The starting design is a 66-residue minibinder that lays two helices against its target, a MarR family transcriptional regulator from Actinomycetes.

Target sequence: MSDLGWELSTASVLFHEAVARRLGLTAVEHKALGMIVRGGPLPAGALAPQLSVGASAVTGIVDRLVRAGYVERRPDPDDRRRVLIAATADRPDLSAIFADLTREMGTVVARYDAEQLATIADYLEHTIAVLRAQTAKLSDPA

Starting binder sequence: SLEQEMADFEIASAIIMANGYAQLAQLLQEGDPANRELIESAEAFLEDYGEWASEQLEEYEEEIRQ

Modelled complex:
């Protein structure tokens, strides 16, 4: 007999860690890379609030991402005193991992009929809203 | 059909996202500093996977229009 919540939580955590390790990065470095890919080019100072780290730690994170070949520093065309951080084309491609996960989850979904899936979707929508609100309350920096 | 494939993908990806958010909230509520790396891994995954899944859904919609 298993505790489904505990088992799901453990499996999810281990999988998320495995994805970060596939990149050869720490979790915080992986998060920073994602921010740069989605919102870049951007100055290093834009990373600190989201990562909840100090300015010196941001510099170290960016240096490691540059050494790995995943980002580069570029001059800011609007302010020559500033440097922007931009993603390179050499970022590892996680698409195959994501596609395989989604395909396997699709086989789970296929076990249920439309009414059952509508019930599951309703549960998920309400659960997402609750958890996003709880996450925001706990992640608010001081 | 492409419409059915898209619907199945959307539900599968929603489940994956919901499970990740549920886990993230649980780790944050525990408030244990030892969970910092786990929290960061979960946040990074959710943002990367979510963006990838959105791109796939856009590709489905584009293909259906043809």
């Amino acid at each position: 007999m298993s505790d489904l919540g505990w088992e799901l939580s453990t499996a999810s955590v281990l999988f998320h860690e495995a994805v970060a390790r596939r990149l050869g990065l720490t979790a915080v470095e992986h998060k920073a890379l994602g921010m740069i890919v989605r919102g870049g080019p951007l100055p290093a100072g834009a990373l600190a609030p989201q990562l909840s780290v100090g300015a010196s730690a941001v510099t170290g994170i960016v240096d490691r991402l540059v050494r790995a070949g995943y980002v580069e520093r570029r001059p800011d065309p609007d302010d020559r005193r500033r440097v922007l951080i931009a993603a390179t084309a050499d970022r590892p491609d996680l698409s195959a991992i994501f596609a395989d996960l989604t395909r396997e989850m699709g086989t789970v979904v296929a076990r249920y009929d439309a009414e059952q899936l509508a019930t599951i979707a309703d549960y998920l929508e309400h659960t997402i809203a609750v958890l996003r609100a709880q996450t925001a309350k706990l992640s608010d920096p001081a | 059909s492409l419409e059915q494939e898209m619907a199945d993908f959307e539900i599968a990806s929603a489940i994956i996202m919901a499970n990740g958010y549920a886990q993230l909230a649980q780790l944050l509520q525990e408030g244990d500093p030892a969970n910092r790396e786990l929290i960061e891994s979960a946040e990074a995954f959710l943002e990367d996977y979510g963006e990838w899944a959105s791109e796939q859904l856009e590709e489905y919609e584009e293909e259906i229009r043809q």

On the binder's first helix, Ala12, Ile15 and Ile16 gather around target Met105, while Gln23 lies against target Ser12 and Val13. On its second helix, Phe45, Tyr49 and Trp52 meet target Phe98, and acidic side chains pair with target Arg38. All structures and binding effects described here are computed, not measured. Each variant is compared with the reference, the best design so far, beginning with this one.

Does the S41H and A44L variant retain less predicted affinity than the reference?

Result: No, it is predicted to hold more. Binder Ser41 only grazes the target, whereas histidine rests on target Ala20 and Ala27. Leu44 keeps alanine's contact with target His30 and extends to Ala27 and Lys31, although binder Glu51 leaves target Arg38. The larger side chains plausibly fill spare room, and both substitutions carry forward.

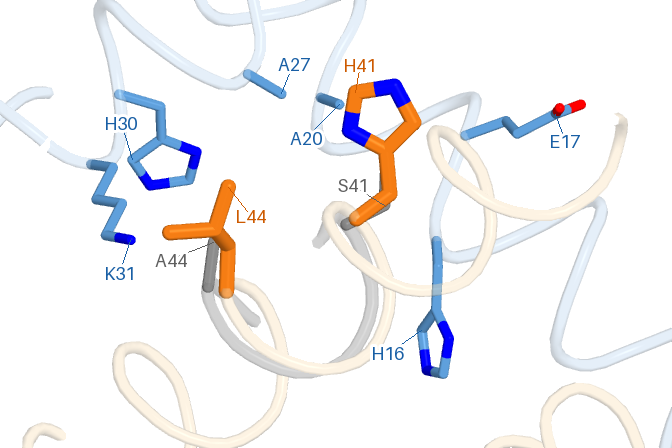
S41H and A44L near target Ala20, Ala27, His30 and Lys31, with old side chains gray, new ones orange and target residues blue. Dashes in these pictures mark polar contacts in a single prediction; the description keeps to bonds found in a majority of the models.

What is the likely effect of A22I, A42I and D48E?

Result: A predicted gain in binding. The isoleucines turn glancing contacts into packing, Ile22 against target Leu131 and Ile42 against target His16. The longer Glu48 keeps aspartate's hydrogen bond to target His30 and also leans on that residue. No substitution can be credited alone, and all three enter the reference.

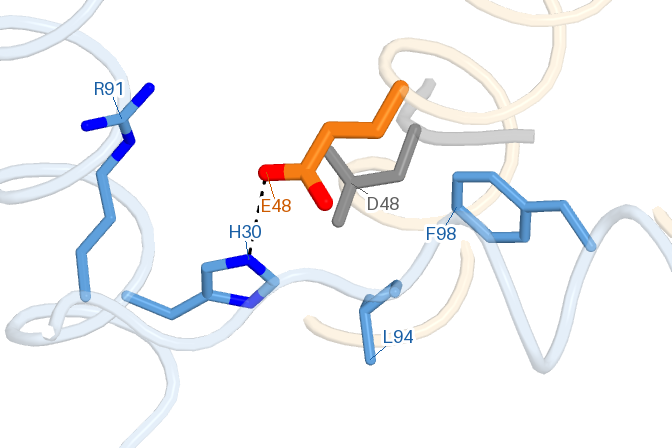
D48E beside target His30 and Phe98.

With Y21F and E47P, would the binder hold the target more firmly?

Result: No, far less firmly, by prediction. In the reference, binder Tyr21 brushes target Leu131 and Arg132, and binder Glu47 forms a salt bridge with target Arg38. The variant cannot be placed reliably, so its contacts are unknown. Proline removes the charge and may distort the second helix. Neither substitution is kept.

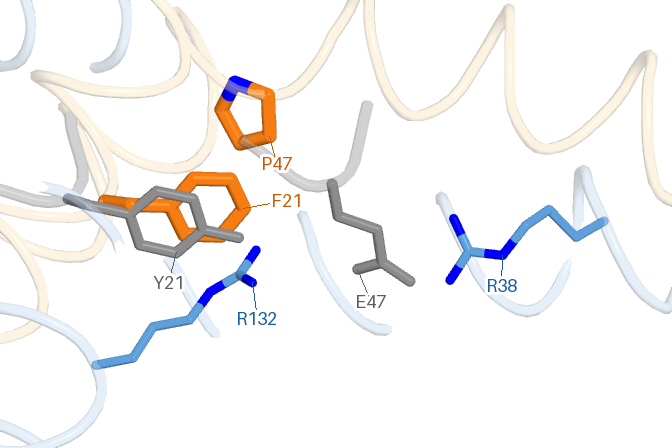
Y21F and E47P laid onto the earlier design's pose, near target Arg38 and Arg132.

Does the F9M and F45E variant retain less affinity than the reference?

Result: Yes, much less is predicted, and the reference stands. Binder Met9 meets target Thr102 as phenylalanine does. Binder Glu45 hydrogen-bonds to target His16 and the Ala20 backbone but gives up the ring's contacts with target Phe15 and Phe98. Polar bonds probably compensate poorly for placing a charge among hydrophobic groups.

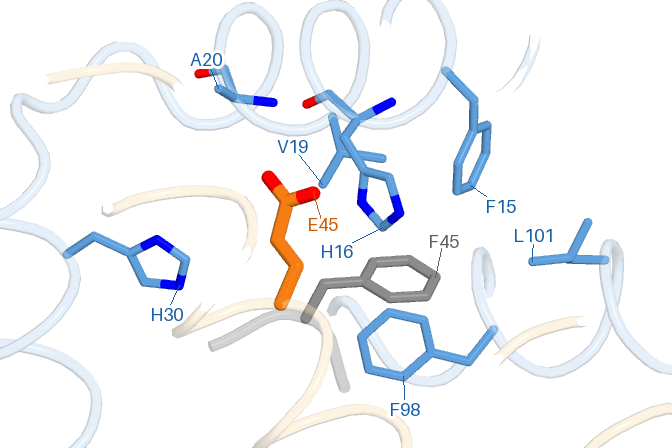
F45E among target Phe15, His16, Ala20 and Phe98.

What is the likely effect of A25V, I42V and E48R?

Result: A large predicted loss, so all three are dropped. No dependable bound structure emerges. Binder Ala25 has only marginal contacts in the reference, while Ile42 sits against target His16 and Glu48 hydrogen-bonds to target His30. Shortening the isoleucine or reversing the glutamate's charge could undo those interactions, but the cause remains uncertain.

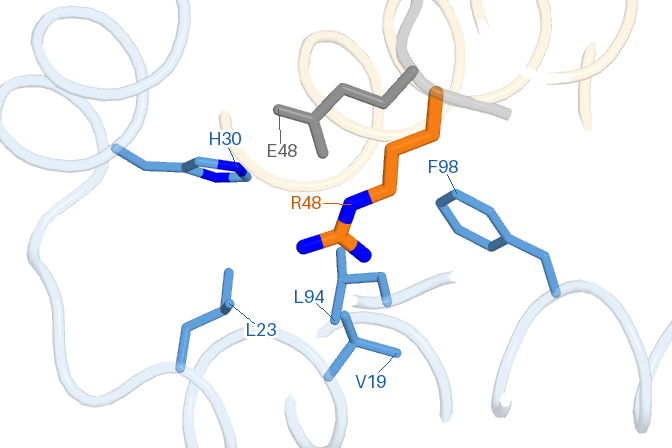
E48R laid onto the earlier design's pose, near target His30 and Phe98.

Would E37D and F45M give the binder a firmer hold?

Result: No, the modelled hold is far weaker, and neither is kept. Binder Asp37 preserves a hydrogen bond to the backbone of target Ala27 but loses glutamate's packing there and on Thr26. Binder Met45 touches target His16, Val19 and Ala20 while missing Phe15 and Phe98. Hydrophobicity alone may not replace the ring, though either substitution could contribute.

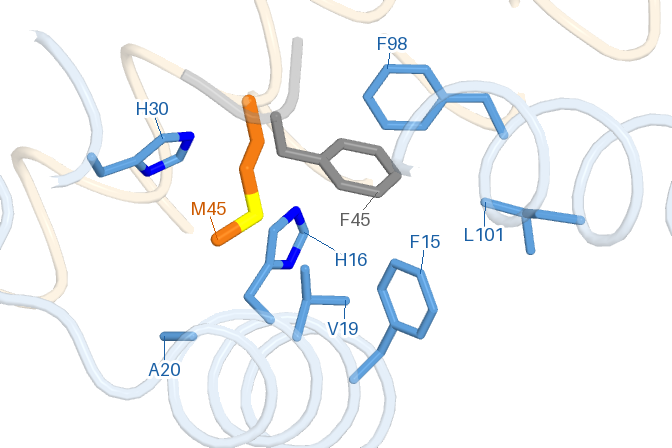
F45M among target Phe15, His16, Val19 and Phe98.

Does the E40L variant retain less affinity than the reference?

Result: No, its computed affinity is higher, and E40L carries forward. Both side chains lie against target Ala27, and no new contact appears; a few elsewhere even lapse. A reasonable inference is that nonpolar leucine suits alanine's methyl group better than charged glutamate does.

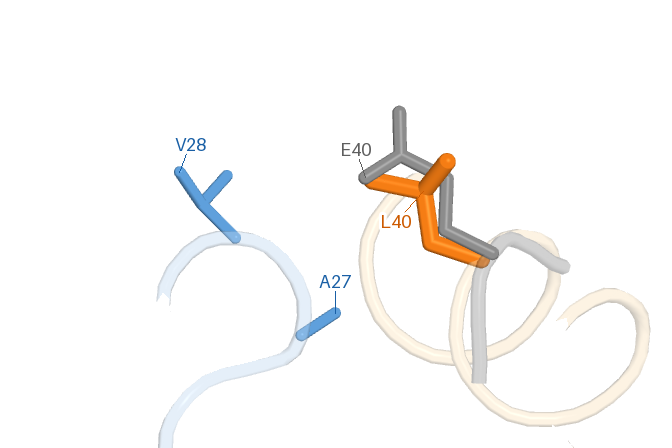
E40L beside target Ala27 and Val28.

What is the likely effect of A14M and L38A?

Result: A large loss in predicted binding, leaving the reference unchanged. Where binder Ala14 scarcely reaches the target, methionine meets target Ala121, Leu124, Glu125 and Ile128. However, trimming binder Leu38 removes its contact with target Val13, and binder Gln23 and Glu37 lose hydrogen bonds. Added packing in one place apparently fails to offset disruption elsewhere.

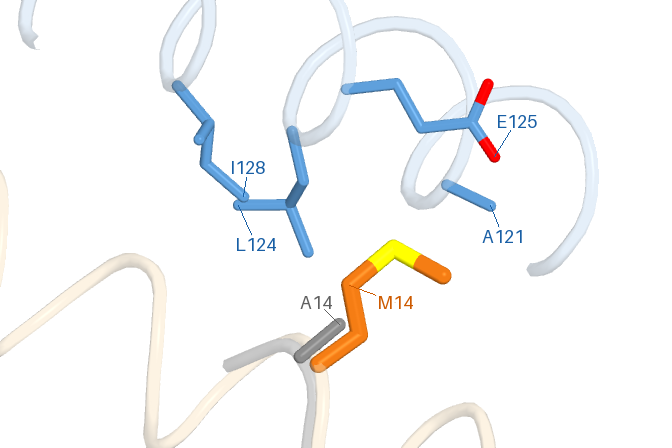
A14M near target Ala121, Leu124, Glu125 and Ile128.

With L44T, Y49S and W52T, would the binder hold on more firmly?

Result: No, it is expected to hold far less firmly, and the variant is discarded. In the reference, binder Leu44 covers target His30 and Lys31, Tyr49 hydrogen-bonds to target Thr102, and Trp52 spans target Ser95, Phe98, Ala99 and Thr102. The variant's placement is uncertain, but small polar side chains probably cannot cover so much surface.

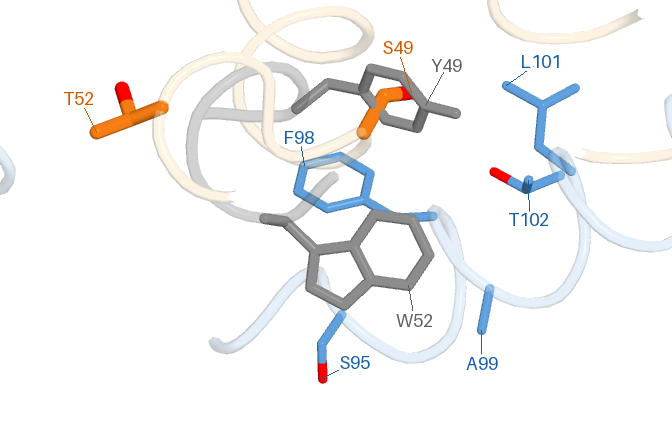
W52T and Y49S laid onto the earlier design's pose, near target Ser95, Phe98 and Thr102.

Does the Q23E, L28V and L38V variant retain less affinity than the reference?

Result: Yes, it is predicted to retain less and is not adopted. Binder Glu23 still hydrogen-bonds to target Ser9 but leaves Val13. Binder Val28 falls short of target Leu138, while binder Val38 keeps leucine's contact with target Val13. The new charge or the shorter side chains could be responsible.

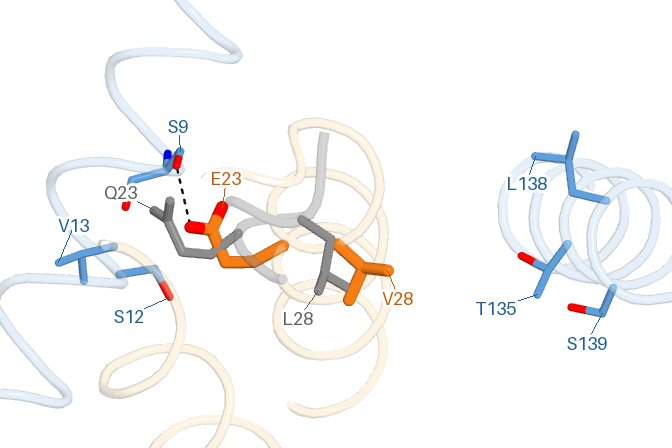
Q23E and L28V near target Ser9, Ser12, Val13 and Leu138.

What is the likely effect of F45Y?

Result: No real change in predicted binding, so the binder keeps Phe45. Tyrosine maintains the contacts with target Phe15, His16 and Phe98 and adds Val19. Set beside the glutamate and methionine variants, this suggests that the site favors an aromatic ring and tolerates an added hydroxyl.

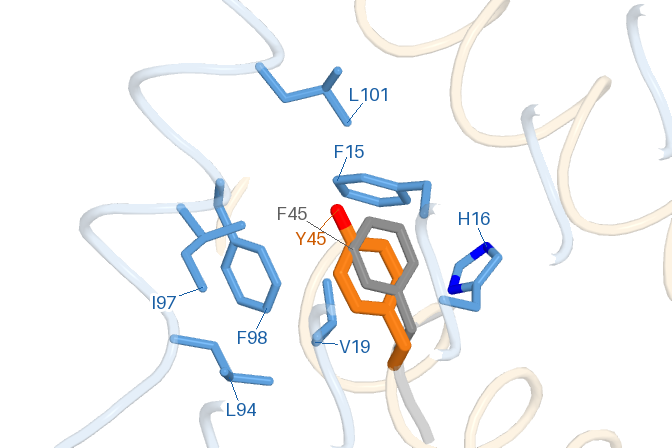
F45Y among target Phe15, His16, Val19 and Phe98.

Would L28A make the binder hold on more firmly?

Result: No, the computed hold is about as firm as before, and binder Leu28 stays. Alanine loses the contact with target Leu138, which therefore seems dispensable. The same lost contact is thus an unlikely explanation for the earlier setback involving L28V.

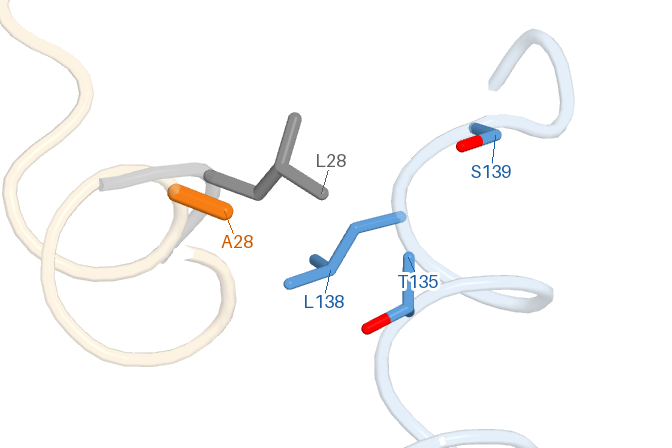
L28A near target Thr135, Leu138 and Ser139.

Does the Q23R and H41S variant retain less affinity than the reference?

Result: Yes, far less in the prediction, so both are dropped. Binder Arg23 touches target Val13 but loses Ser9 and Ser12, perhaps because it is too bulky or too charged. Returning binder position 41 to serine surrenders histidine's packing on target Ala20 and Ala27. The two effects cannot be separated.

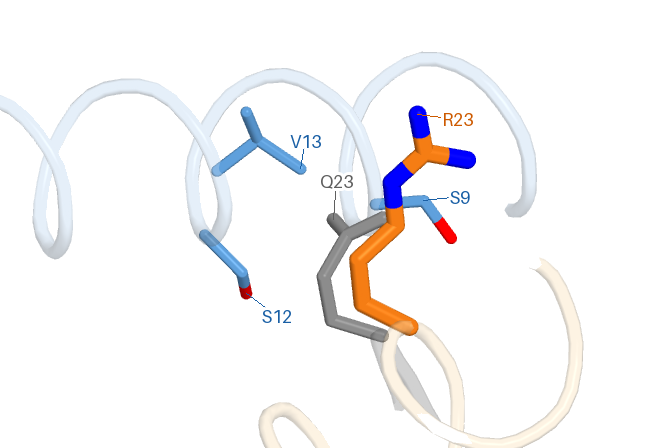
Q23R beside target Ser9, Ser12 and Val13.

What is the likely effect of A12V and L44A?

Result: A large predicted loss, and the reference stands. Binder Val12 adds target Thr102 and Val109 to its Met105 contact, but binder Asp8 and Ile15 lose contacts nearby, hinting that the branched side chain props the helix away. Binder Ala44 also lacks leucine's reach to target Lys31.

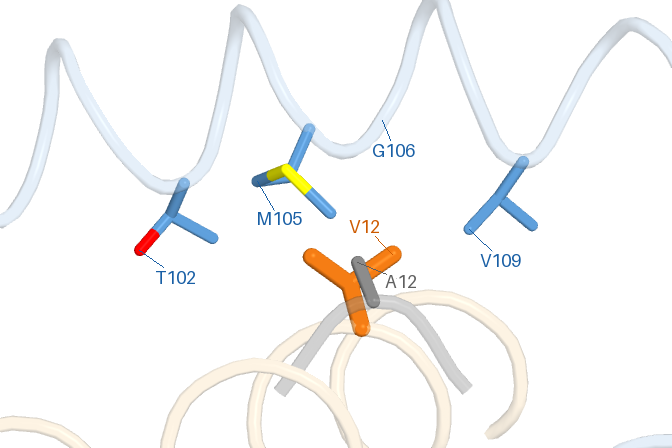
A12V facing target Thr102, Met105, Gly106 and Val109.

With A12E, L38F and I42V, would the binder hold on more firmly?

Result: No, the predicted hold is much weaker, and none is kept. Binder Glu12 presses against target Thr102, Met105, Gly106 and Val109, which offer no positive partner for its charge. Binder Phe38 meets target His16 and Glu17 instead of Val13, while binder Val42 still reaches target His16. Crowding at position 12 would fit both variants tried there, though neither isolates it.

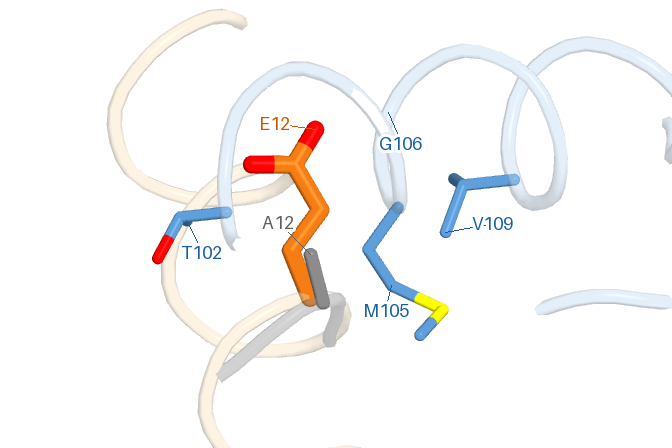
A12E facing target Thr102, Met105, Gly106 and Val109.

Does the Q23A variant retain less affinity than the reference?

Result: No, it is predicted to hold more, and Q23A is kept. Alanine forfeits the hydrogen bond to target Ser9 but stays against Ser12 and Val13. Binder Ile22 now meets target Ser9, and binder Leu27 meets target Val13. A small, neutral side chain may let the helix settle closer, consistent with the poorer variants carrying glutamate or arginine here.

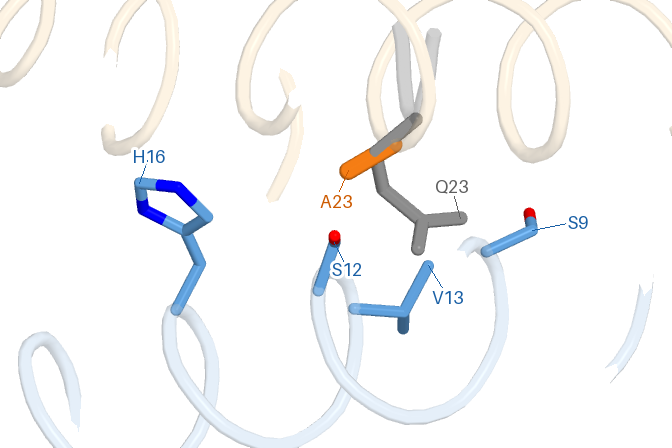
Q23A beside target Ser9, Ser12, Val13 and His16.

The best design overall combines A22I, Q23A, E40L, S41H, A42I, A44L and D48E. It is predicted to bind far better than the start, and its interface is modelled with confidence.

Final binder sequence: SLEQEMADFEIASAIIMANGYIALAQLLQEGDPANRELILHIELFLEEYGEWASEQLEEYEEEIRQ

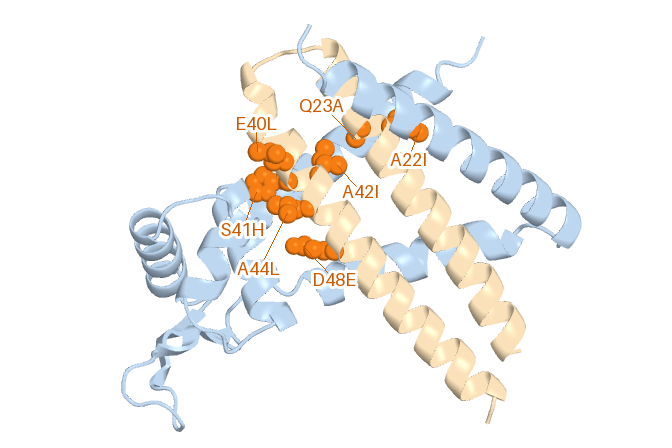
The whole final complex, with the target pale blue, the binder pale orange and side chains that differ from the start as orange spheres.

Against this target, the predictions favor an aromatic ring at binder position 45, meeting target Phe15, His16 and Phe98, with binder Tyr49 and Trp52 covering target Phe98 and Thr102. They favor binder Leu40, His41 and Leu44 along the target stretch from Ala20 to Lys31, binder Leu38 and Ile42 against target His16, and binder Glu48 as a hydrogen-bond partner for target His30. On the first helix, they favor alanine at positions 12 and 23, with hydrophobic neighbors supplying the packing.

Only E40L and Q23A show predicted gains in isolation, so the other preferences are less certain. With that caution, the predictions argue against proline within the second helix, shrinking its large contact residues, a positive charge at binder position 48, a nonaromatic residue at 45, and bulk or charge at 12 and 23.